# Side-chain substitutions in a minibinder against a Niabella PDZ domain-containing protein

The target was a PDZ domain-containing protein from Niabella.

Target sequence: MDSFGVQKPSLKKLAHQPAIPALTIMTGDVSNIKPVDFLGGLIKSVDGLGDRSAYGLPDENGVIVINEGKGLLEQSKLHAKDVILMADGKKIESVKELLDIYHTLKNFNSIINLSIIRGQQQMEIKLKIK

Starting binder sequence: MREFRRRFRQLSQQYDQVLQNHRQYSRRQLEQHYDQLERQQQQLIKFLIRRYGFDPRVFKRLEPYFMRLNRKMDELERIIRQ

This is the structural model for those sequences.
Amino acid sequence: MDSFGVQKPSLKKLAHQPAIPALTIMTGDVSNIKPVDFLGGLIKSVDGLGDRSAYGLPDENGVIVINEGKGLLEQSKLHAKDVILMADGKKIESVKELLDIYHTLKNFNSIINLSIIRGQQQMEIKLKIK
Amino acid sequence: MREFRRRFRQLSQQYDQVLQNHRQYSRRQLEQHYDQLERQQQQLIKFLIRRYGFDPRVFKRLEPYFMRLNRKMDELERIIRQ
């Protein structure tokens, strides 16, 4: 009897007991967080343990660069798969927090200093915001 | 806030001096002044963050001051591009 839950027909899609968030993903979805347009590119919040593992993060917080696009993200030398962890000394847990910092500072300066992870290496990037 | 006002006035005055005397500088010199002033403004913002954190009441009160500095920076950039 080598029945795998993933290969079974829809008769076993109903989760009997969600013990951890991973069982919610069994309903056919991974992350449903849609990317957000930002400074010419696309970003999204780190979503759950899957993103933490995929990007080698210390916790489930941060903002992933999906695509740097053609604009200020690209001009700032951000790359796809970069994960933003800090902005001007403030820990960034989500896109909302990054946007809040951006809107707070956009009329104060031309840059925001980011701490990012790229390929498991932490580094500092000067984000151009003008 | 007293220290911020002193540093703001010094920076604003440096912008004004470069703008008023821009014809005395080469394009390269103006670019150097622009970079220096931008770095000083960045340091002033770091001072605010270090002293007050991201307190929205402080940033909202100080926003008009920085908008004035940014207009001066934009004017200097326009002069450099001519």
């Amino acid at each position: 009897m080598d029945s795998f839950g993933v290969q079974k027909p829809s008769l076993k899609k109903l989760a009997h007991q969600p013990a951890i968030p991973a069982l919610t993903i069994m309903t056919g979805d991974v992350s449903n967080i849609k990317p957000v347009d930002f400074l010419g590119g696309l970003i999204k919040s780190v979503d759950g343990l899957g993103d933490r593992s995929a990007y080698g993060l210390p916790d489930e917080n941060g903002v992933i660069v999906i695509n740097e696009g053609k604009g200020l993200l690209e001009q700032s030398k951000l790359h796809a798969k970069d994960v933003i962890l800090m902005a001007d000394g403030k820990k960034i847990e989500s896109v909302k927090e990054l946007l809040d910092i951006y809107h707070t500072l956009k009329n104060f300066n031309s840059i925001i200093n980011l701490s990012i992870i790229r390929g498991q290496q932490q580094m500092e990037i000067k984000l151009k915001i003008k | 806030m007293r220290e911020f006002r002193r540093r703001f006035r010094q920076l604003s005055q440096q912008y004004d001096q470069v703008l008023q005397n821009h014809r005395q500088y080469s394009r390269r010199q103006l670019e150097q002044h622009y970079d220096q002033l931008e770095r000083q403004q960045q340091q002033l913002i770091k001072f605010l963050i270090r002293r007050y954190g991201f307190d929205p009441r402080v940033f909202k009160r100080l926003e008009p001051y920085f908008m004035r500095l940014n207009r001066k920076m934009d004017e200097l950039e326009r002069i450099i591009r001519q």

The structures and binding effects described here, however plausible, were all computed and never measured.

## 1. Variant L62F

For L62F, the prediction was a large improvement in binding over the starting design. In the binder's third helix, Leu62 had rested against target Phe108, and Phe62 kept that partner, perhaps matching it better with an aromatic ring. Binder Glu38 also gained a backbone hydrogen bond with target Asn109, contact with Ile111 and a salt bridge to Lys126, while binder Gln42 and Ile45 lost their packing against Asn109. This variant became the current lead.

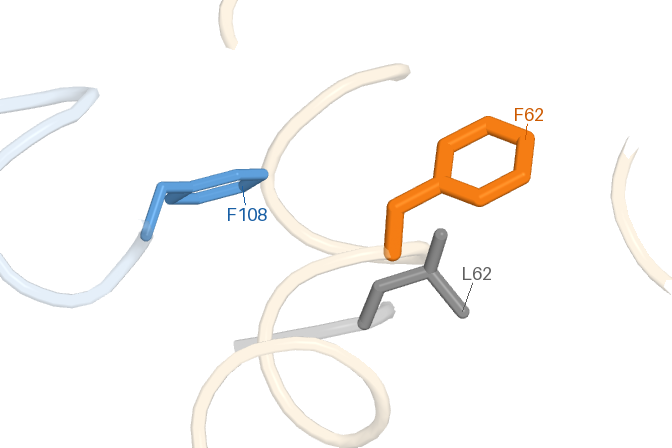
L62F beside target Phe108, with the old side chain in gray, the new one in orange and the target in blue. These views use one predicted model apiece and draw its polar contacts as dashes; the text counts only contacts that most of the models share.

## 2. Variant E38K, I45L

As a result of E38K and I45L, both in helix 2, much predicted affinity was lost. Glu38 had engaged target Asn109, Ser110, Ile111 and Lys126, whereas Lys38 only grazed Ser110. Leu45 kept the isoleucine's contacts with target Leu105 and Phe108 and added Asn109. The charge reversal near Lys126 seemed the likelier cause, although the two substitutions were not separated. Neither was kept.

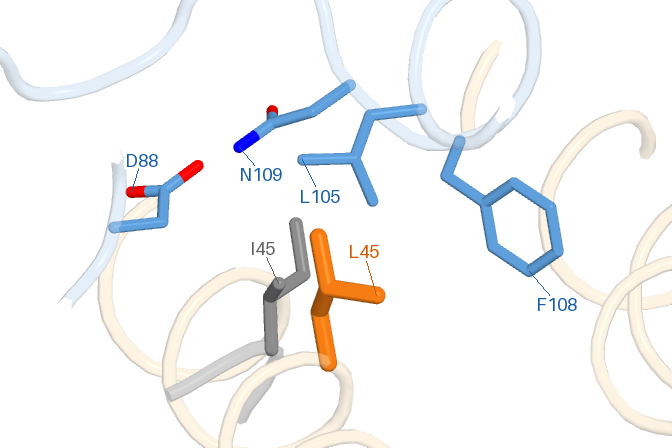
I45L with target Asp88, Leu105, Phe108 and Asn109.

## 3. Variant I45L, F62L

Under I45L and F62L, modelled binding was far worse. Leu45 again reached target Leu105, Phe108 and Asn109, but the restored Leu62 scarcely met Phe108. Binder Glu38 gave up the very contacts it had acquired with L62F, which suggested that the ring at 62 helped seat the wider interface. The current lead stood.

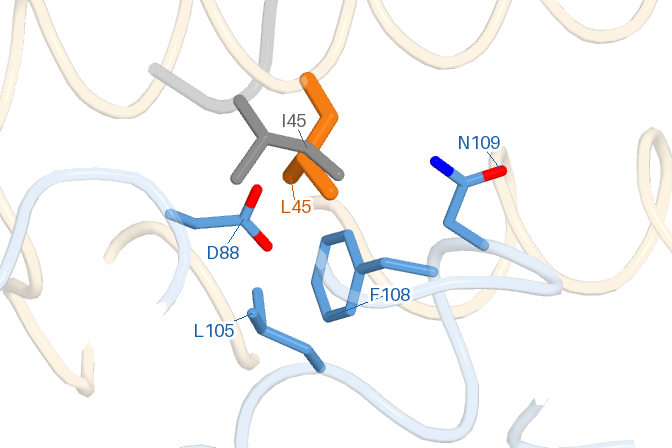
I45L amid target Asp88, Leu105, Phe108 and Asn109.

## 4. Variant K46H, F59L

Judged against the current lead, the K46H, F59L variant had a firmer predicted hold on the target. In helix 2, Lys46 had only leaned against target Asp88, whereas His46 also hydrogen-bonded to it. In helix 3, Leu59 merely brushed target Thr104, Leu105 and Phe108, which Phe59 had covered.

Binder Gln42 gained a hydrogen bond to target Asn109, and binder Phe54 reached Leu105. The Glu38 salt bridge disappeared, as did packing of binder Ile45 against Leu105 and Ile49 against Asp88. The new polar bonds may have outweighed these losses, but neither substitution could be credited alone. Both entered the current lead.

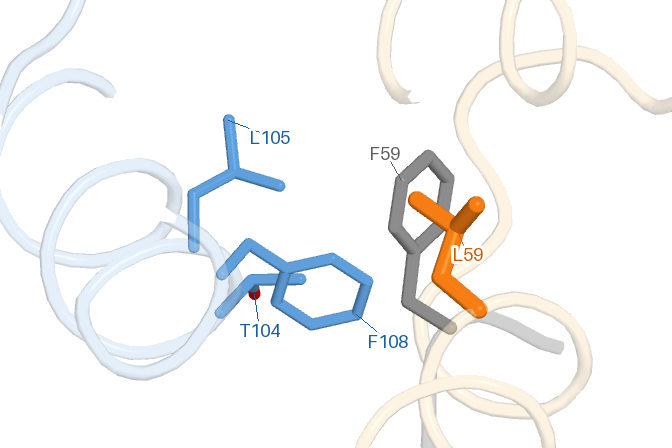
F59L facing target Thr104, Leu105 and Phe108.

## 5. Variant Y34L, E63K

For Y34L with E63K, predicted binding was greatly weakened relative to the current lead. No reliable bound arrangement emerged. Tyr34 in helix 2 had only skimmed target Ser110, but Glu63 in helix 3 had hydrogen-bonded to Asn107 and lain against both it and Phe108. Lysine cannot accept a hydrogen bond as a carboxylate does, making E63K the more plausible culprit. The pair was discarded.

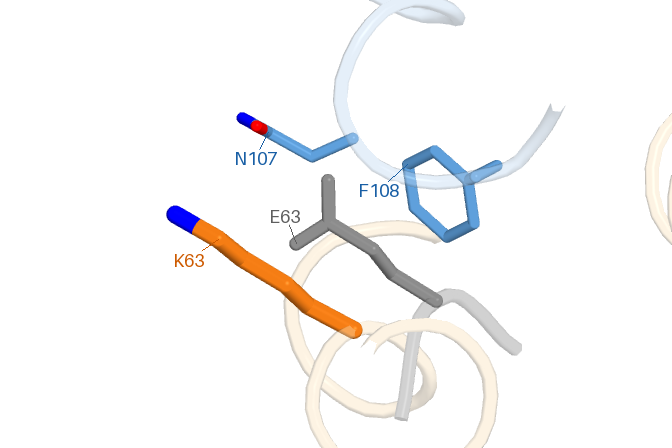
E63K next to target Asn107 and Phe108.

## 6. Variant F8Y

As a result of F8Y, predicted affinity was neither appreciably gained nor lost. Position 8 lay in helix 1, where neither ring made lasting contact with the target, so the added hydroxyl presumably had nothing there to recognize. Phe8 was retained.

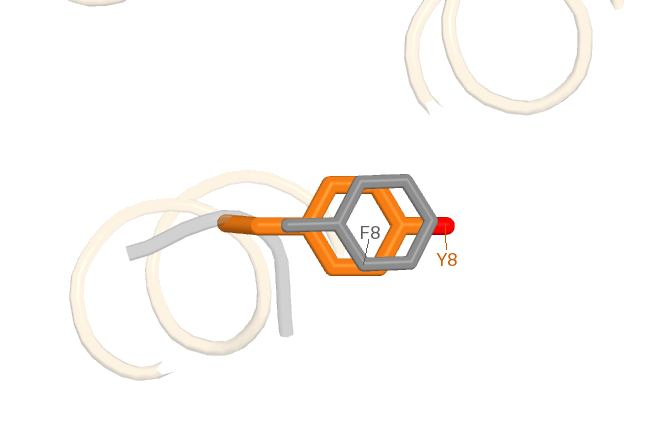
F8Y, with no target residue near enough to be drawn.

## 7. Variant I45L

Under I45L alone, computed binding was essentially unaffected. Ile45 had touched target Phe108 and Asn109, while Leu45 touched Phe108 and Leu105. Binder Glu77 also formed a salt bridge with target Lys130, to no evident benefit. Either aliphatic isomer appeared to suit this patch, which pointed to the accompanying substitutions as the trouble in variants 2 and 3, though those had a different parent. The current lead kept Ile45.

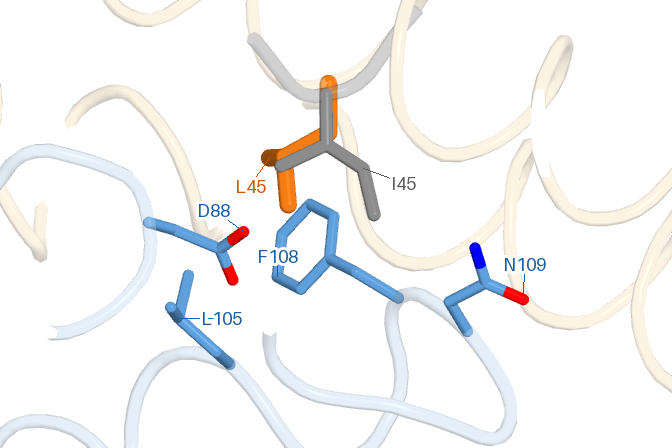
I45L near target Asp88, Leu105, Phe108 and Asn109.

## 8. Variant Q41S, H46Q

Compared with the current lead, the Q41S, H46Q variant was predicted to hold the target far more loosely. In helix 2, Gln41 had hydrogen-bonded to the backbone of target Phe108 and rested on Asn109; the short Ser41 made only slight contact with Asn109. Gln46 lost the histidine's hydrogen bond and just skirted target Asp88 and Asn113. Binder Glu38 also lost its bond with Asn109. Either substitution might have done the damage, and neither was adopted.

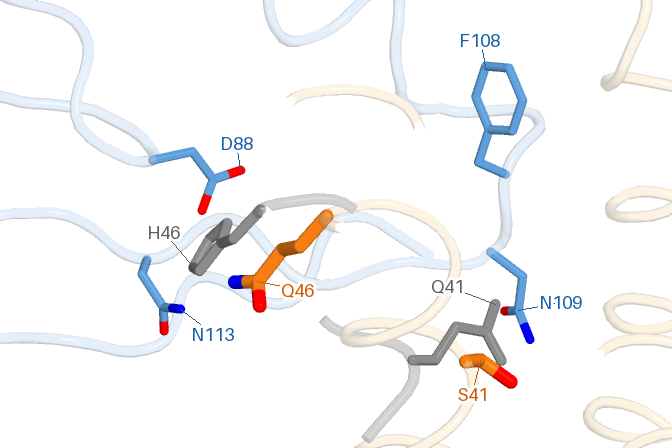
H46Q and Q41S with target Asp88, Phe108, Asn109 and Asn113.

## 9. Variant Q41D, I49M

For Q41D with I49M, both in helix 2, the prediction was much weaker binding. The complex could not be modelled with confidence. Ile49 had been at the fringe of target Asp88, whereas Gln41 had bonded to the Phe108 backbone. Aspartate is shorter than glutamine and lacks its amide donor, so it probably could not replace that bond, though Met49 may have contributed. The current lead was unchanged.

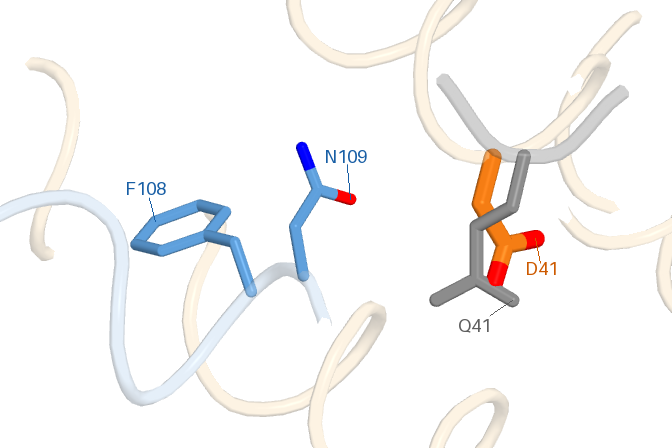
Q41D beside target Phe108 and Asn109.

## 10. Variant Q41S, Q42N

As a result of Q41S and Q42N, predicted affinity fell steeply. Ser41 again failed to bond with the target backbone. Gln42 had hydrogen-bonded to target Asp88 and Asn109 while lying against Ile111 and Asn113, but Asn42, one methylene shorter, kept only the Asn109 bond. Reach appeared to matter on this face of helix 2, and both glutamines stayed.

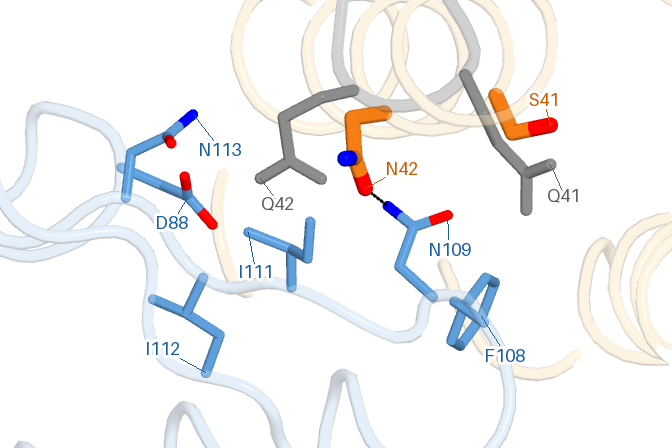
Q42N and Q41S with target Asp88, Phe108, Asn109, Ile111, Ile112 and Asn113.

## 11. Variant F62N

Under F62N, predicted binding was far worse, with no dependable placement on the target. In the current lead Phe62 touched target Phe108 only lightly, so direct contact hardly explained the result. Since leucine had also done poorly here, the large ring may have supported the binder's own helical packing, which a small polar amide would do badly. Phe62 remained.

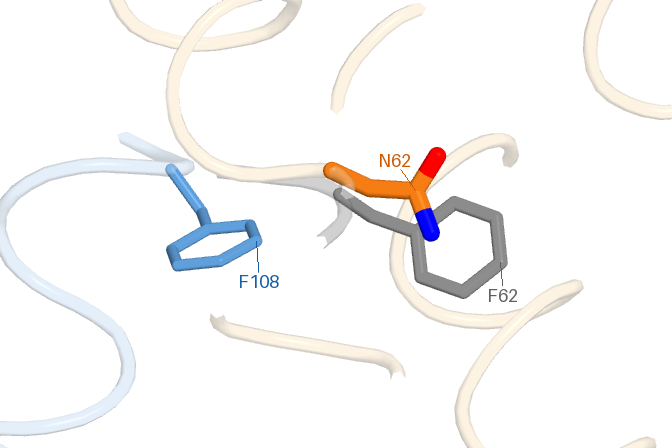
F62N near target Phe108.

## 12. Variant E38G, L59M

Judged against the current lead, the E38G, L59M variant's modelled grip was much looser. Gly38 kept none of the glutamate's contacts with target Asn109, Ser110 and Ile111, and binder Gln42 lost its bond to Asn109. Met59 sat more closely against target Thr104 and Phe108 than leucine had, and binder Phe62 closed on Phe108. The extra packing apparently could not offset the lost polar network, and glycine may also have loosened helix 2. Both were dropped.

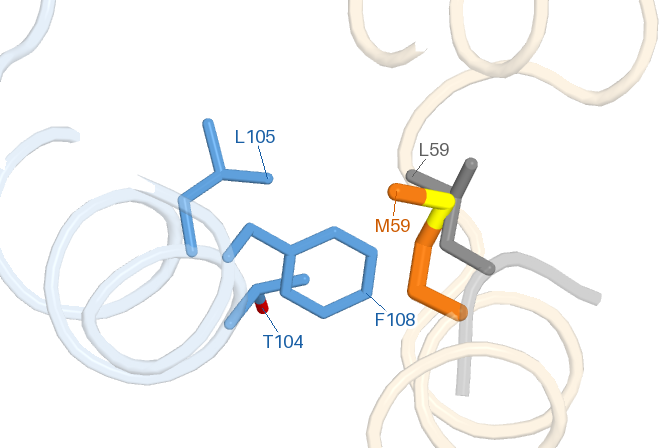
L59M against target Thr104, Leu105 and Phe108.

## 13. Variant N70R

For N70R, computed binding was sharply weakened relative to the current lead. Asn70 in helix 3 had hydrogen-bonded to the backbone of target Asn107, and with arginine no credible complex was obtained. A backbone partner demands fairly exact spacing, which the long arginine probably overshot; its charge may also have been unwelcome near target Lys106 and Lys130. Asn70 was kept.

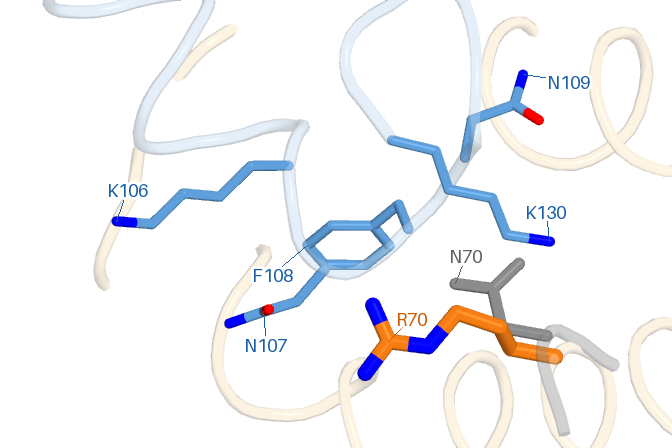
N70R with target Lys106, Asn107, Phe108, Asn109 and Lys130.

## 14. Variant I49L, F66Y

As a result of I49L and F66Y, a great deal of predicted affinity was lost. The binder's position on the target became uncertain. Ile49 had been marginal to target Asp88, while Phe66 in helix 3 had pressed against Phe108. Burying a hydroxyl at that nonpolar contact could be costly, although Leu49 was not ruled out as the cause. The current lead stood.

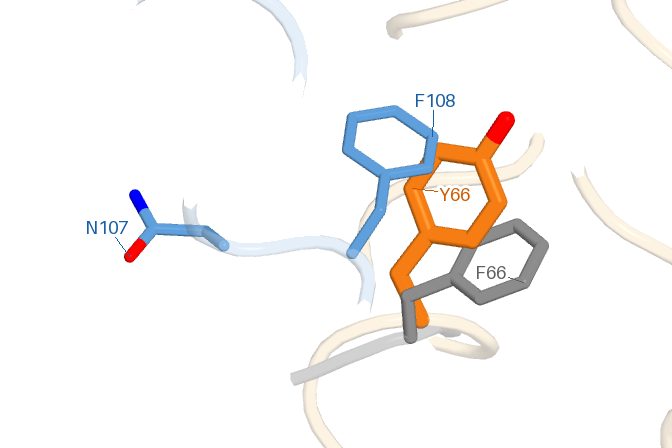
F66Y by target Asn107 and Phe108, with the variant laid onto the earlier design's pose.

## 15. Variant M67G

Under M67G, modelled binding was much worse. Methionine and glycine alike only grazed target Asn107, so the local contacts offered no explanation. Farther away, binder Glu38, Gln41 and Gln42 each lost an interaction with target Asn109, while Gln42 gained a bond to Asn113. Glycine favors helices poorly and may have unsettled helix 3, shifting the interface. It was not carried forward.

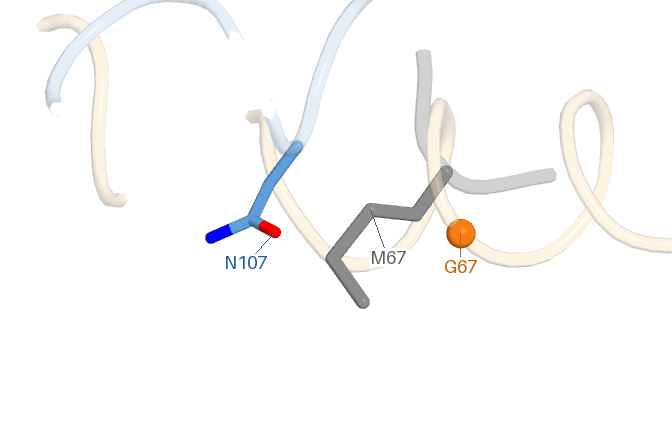
M67G beside target Asn107.

## 16. Variant Q42S

Set against the current lead, the Q42S variant's predicted hold was far looser. Ser42 lost the glutamine's hydrogen bonds to target Asp88 and Asn109 and its contact with Ile111, only just reaching Asn109 and Asn113. Binder Glu38 lost its Asn109 bond too. This single substitution supported the inference from variant 10 that position 42 needed a long polar side chain to span its partners. Gln42 stayed.

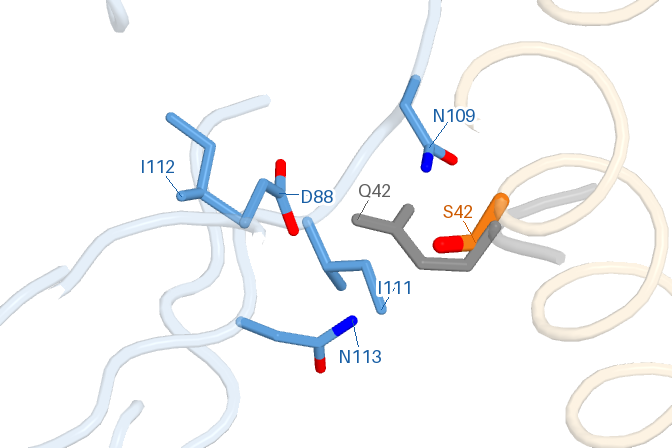
Q42S with target Asp88, Asn109, Ile111, Ile112 and Asn113.

## 17. Variant I45L, M73K

For I45L with M73K, predicted binding improved relative to the current lead. Leu45 again exchanged target Asn109 for Leu105 while keeping Phe108. In helix 3, Met73 had hovered at the edge of target Asn109 and Ser110, whereas Lys73 hydrogen-bonded to the former and lay against the latter. Binder Met67 drew closer to target Asn107, and Gln42 lost contact with Asn113.

Because I45L alone had been neutral in the same parent, the gain probably came from Lys73, which offered the polar loop a donor that methionine lacked. Both substitutions entered the current lead.

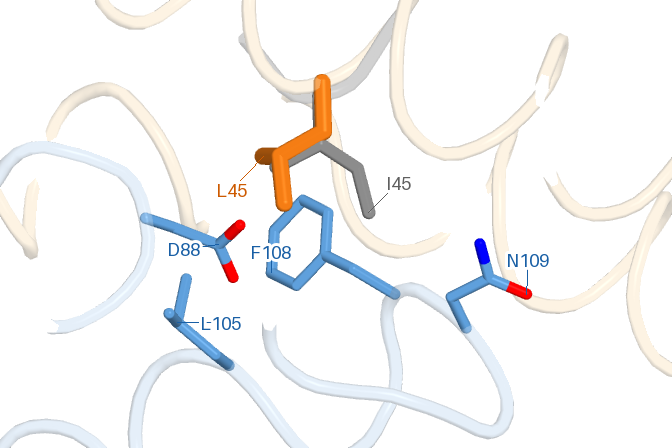
I45L among target Asp88, Leu105, Phe108 and Asn109.

## 18. Variant E38F, I49R

As a result of E38F and I49R, computed affinity dropped heavily, and no trustworthy bound structure was found. Phenylalanine's ring could not reproduce the hydrogen bond from Glu38 to target Ser110. Arginine might have paired with target Asp88, which Ile49 had only brushed, but nothing showed that it did. Blame could not be divided, and the pair was rejected.

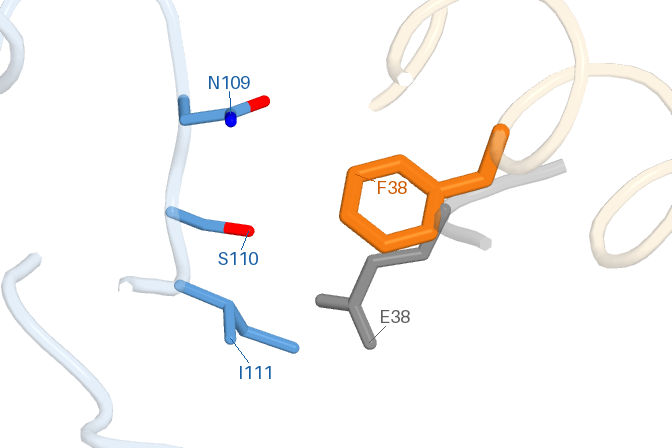
E38F facing target Asn109, Ser110 and Ile111.

## 19. Variant E38K, E77D

Under E38K and E77D, predicted binding was far worse. Lys38 abandoned target Asn109, Ser110 and Ile111, and binder Gln41 and Lys73 lost interactions with Asn109. Neither glutamate nor aspartate at 77, in helix 3, engaged the target consistently. The loss therefore most plausibly arose at 38, as in variant 2, and neither substitution was kept.

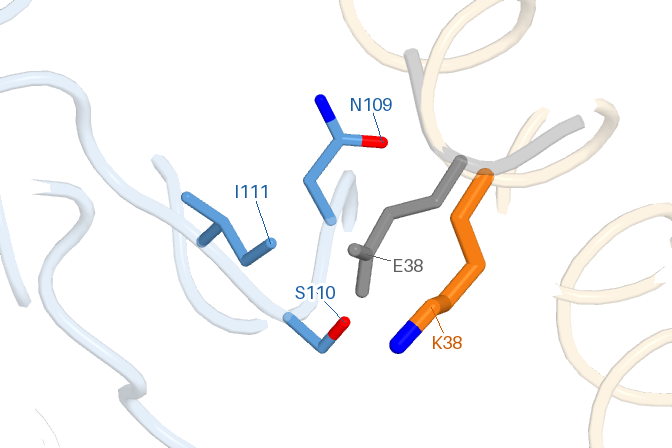
E38K near target Asn109, Ser110 and Ile111.

## What the predictions favor

The best design was variant 17, which carried I45L, K46H, F59L, L62F and M73K. It had a confidently modelled interface and was predicted to bind far better than the starting design.

Final binder sequence: MREFRRRFRQLSQQYDQVLQNHRQYSRRQLEQHYDQLERQQQQLLHFLIRRYGFDPRVLKRFEPYFMRLNRKKDELERIIRQ

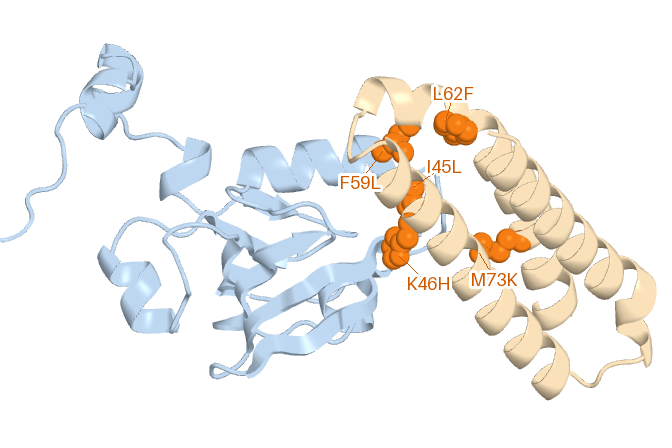
The whole final complex, with the target in pale blue, the binder in pale orange and side chains that differ from the start as orange spheres.

The predictions favored a binder that surrounded the target's Asn107 to Ser110 loop with nonpolar packing and well-spaced hydrogen bonds. Target Phe108 was met by binder Phe66 and by leucine or isoleucine at 45, while binder Phe54 covered target Lys90, Ile101, Thr104 and Leu105. Phenylalanine was preferred at binder position 62 despite its light direct contact, and leucine sufficed at 59.

On helix 2, the favored polar residues were Glu38 for target Asn109 and Ser110, Gln41 for the Phe108 backbone, Gln42 for Asp88 and Asn109, and His46 for Asp88. On helix 3, they were Glu63 and Asn70 for target Asn107, and Lys73 for Asn109.

The predictions argued against shortening binder residue 41 or 42, replacing Phe62 with something smaller, arginine at 70 and glycine at 67. Variants that replaced Glu38, reversed the charge at 63 or added a hydroxyl at 66 also fared badly, although each carried a second substitution.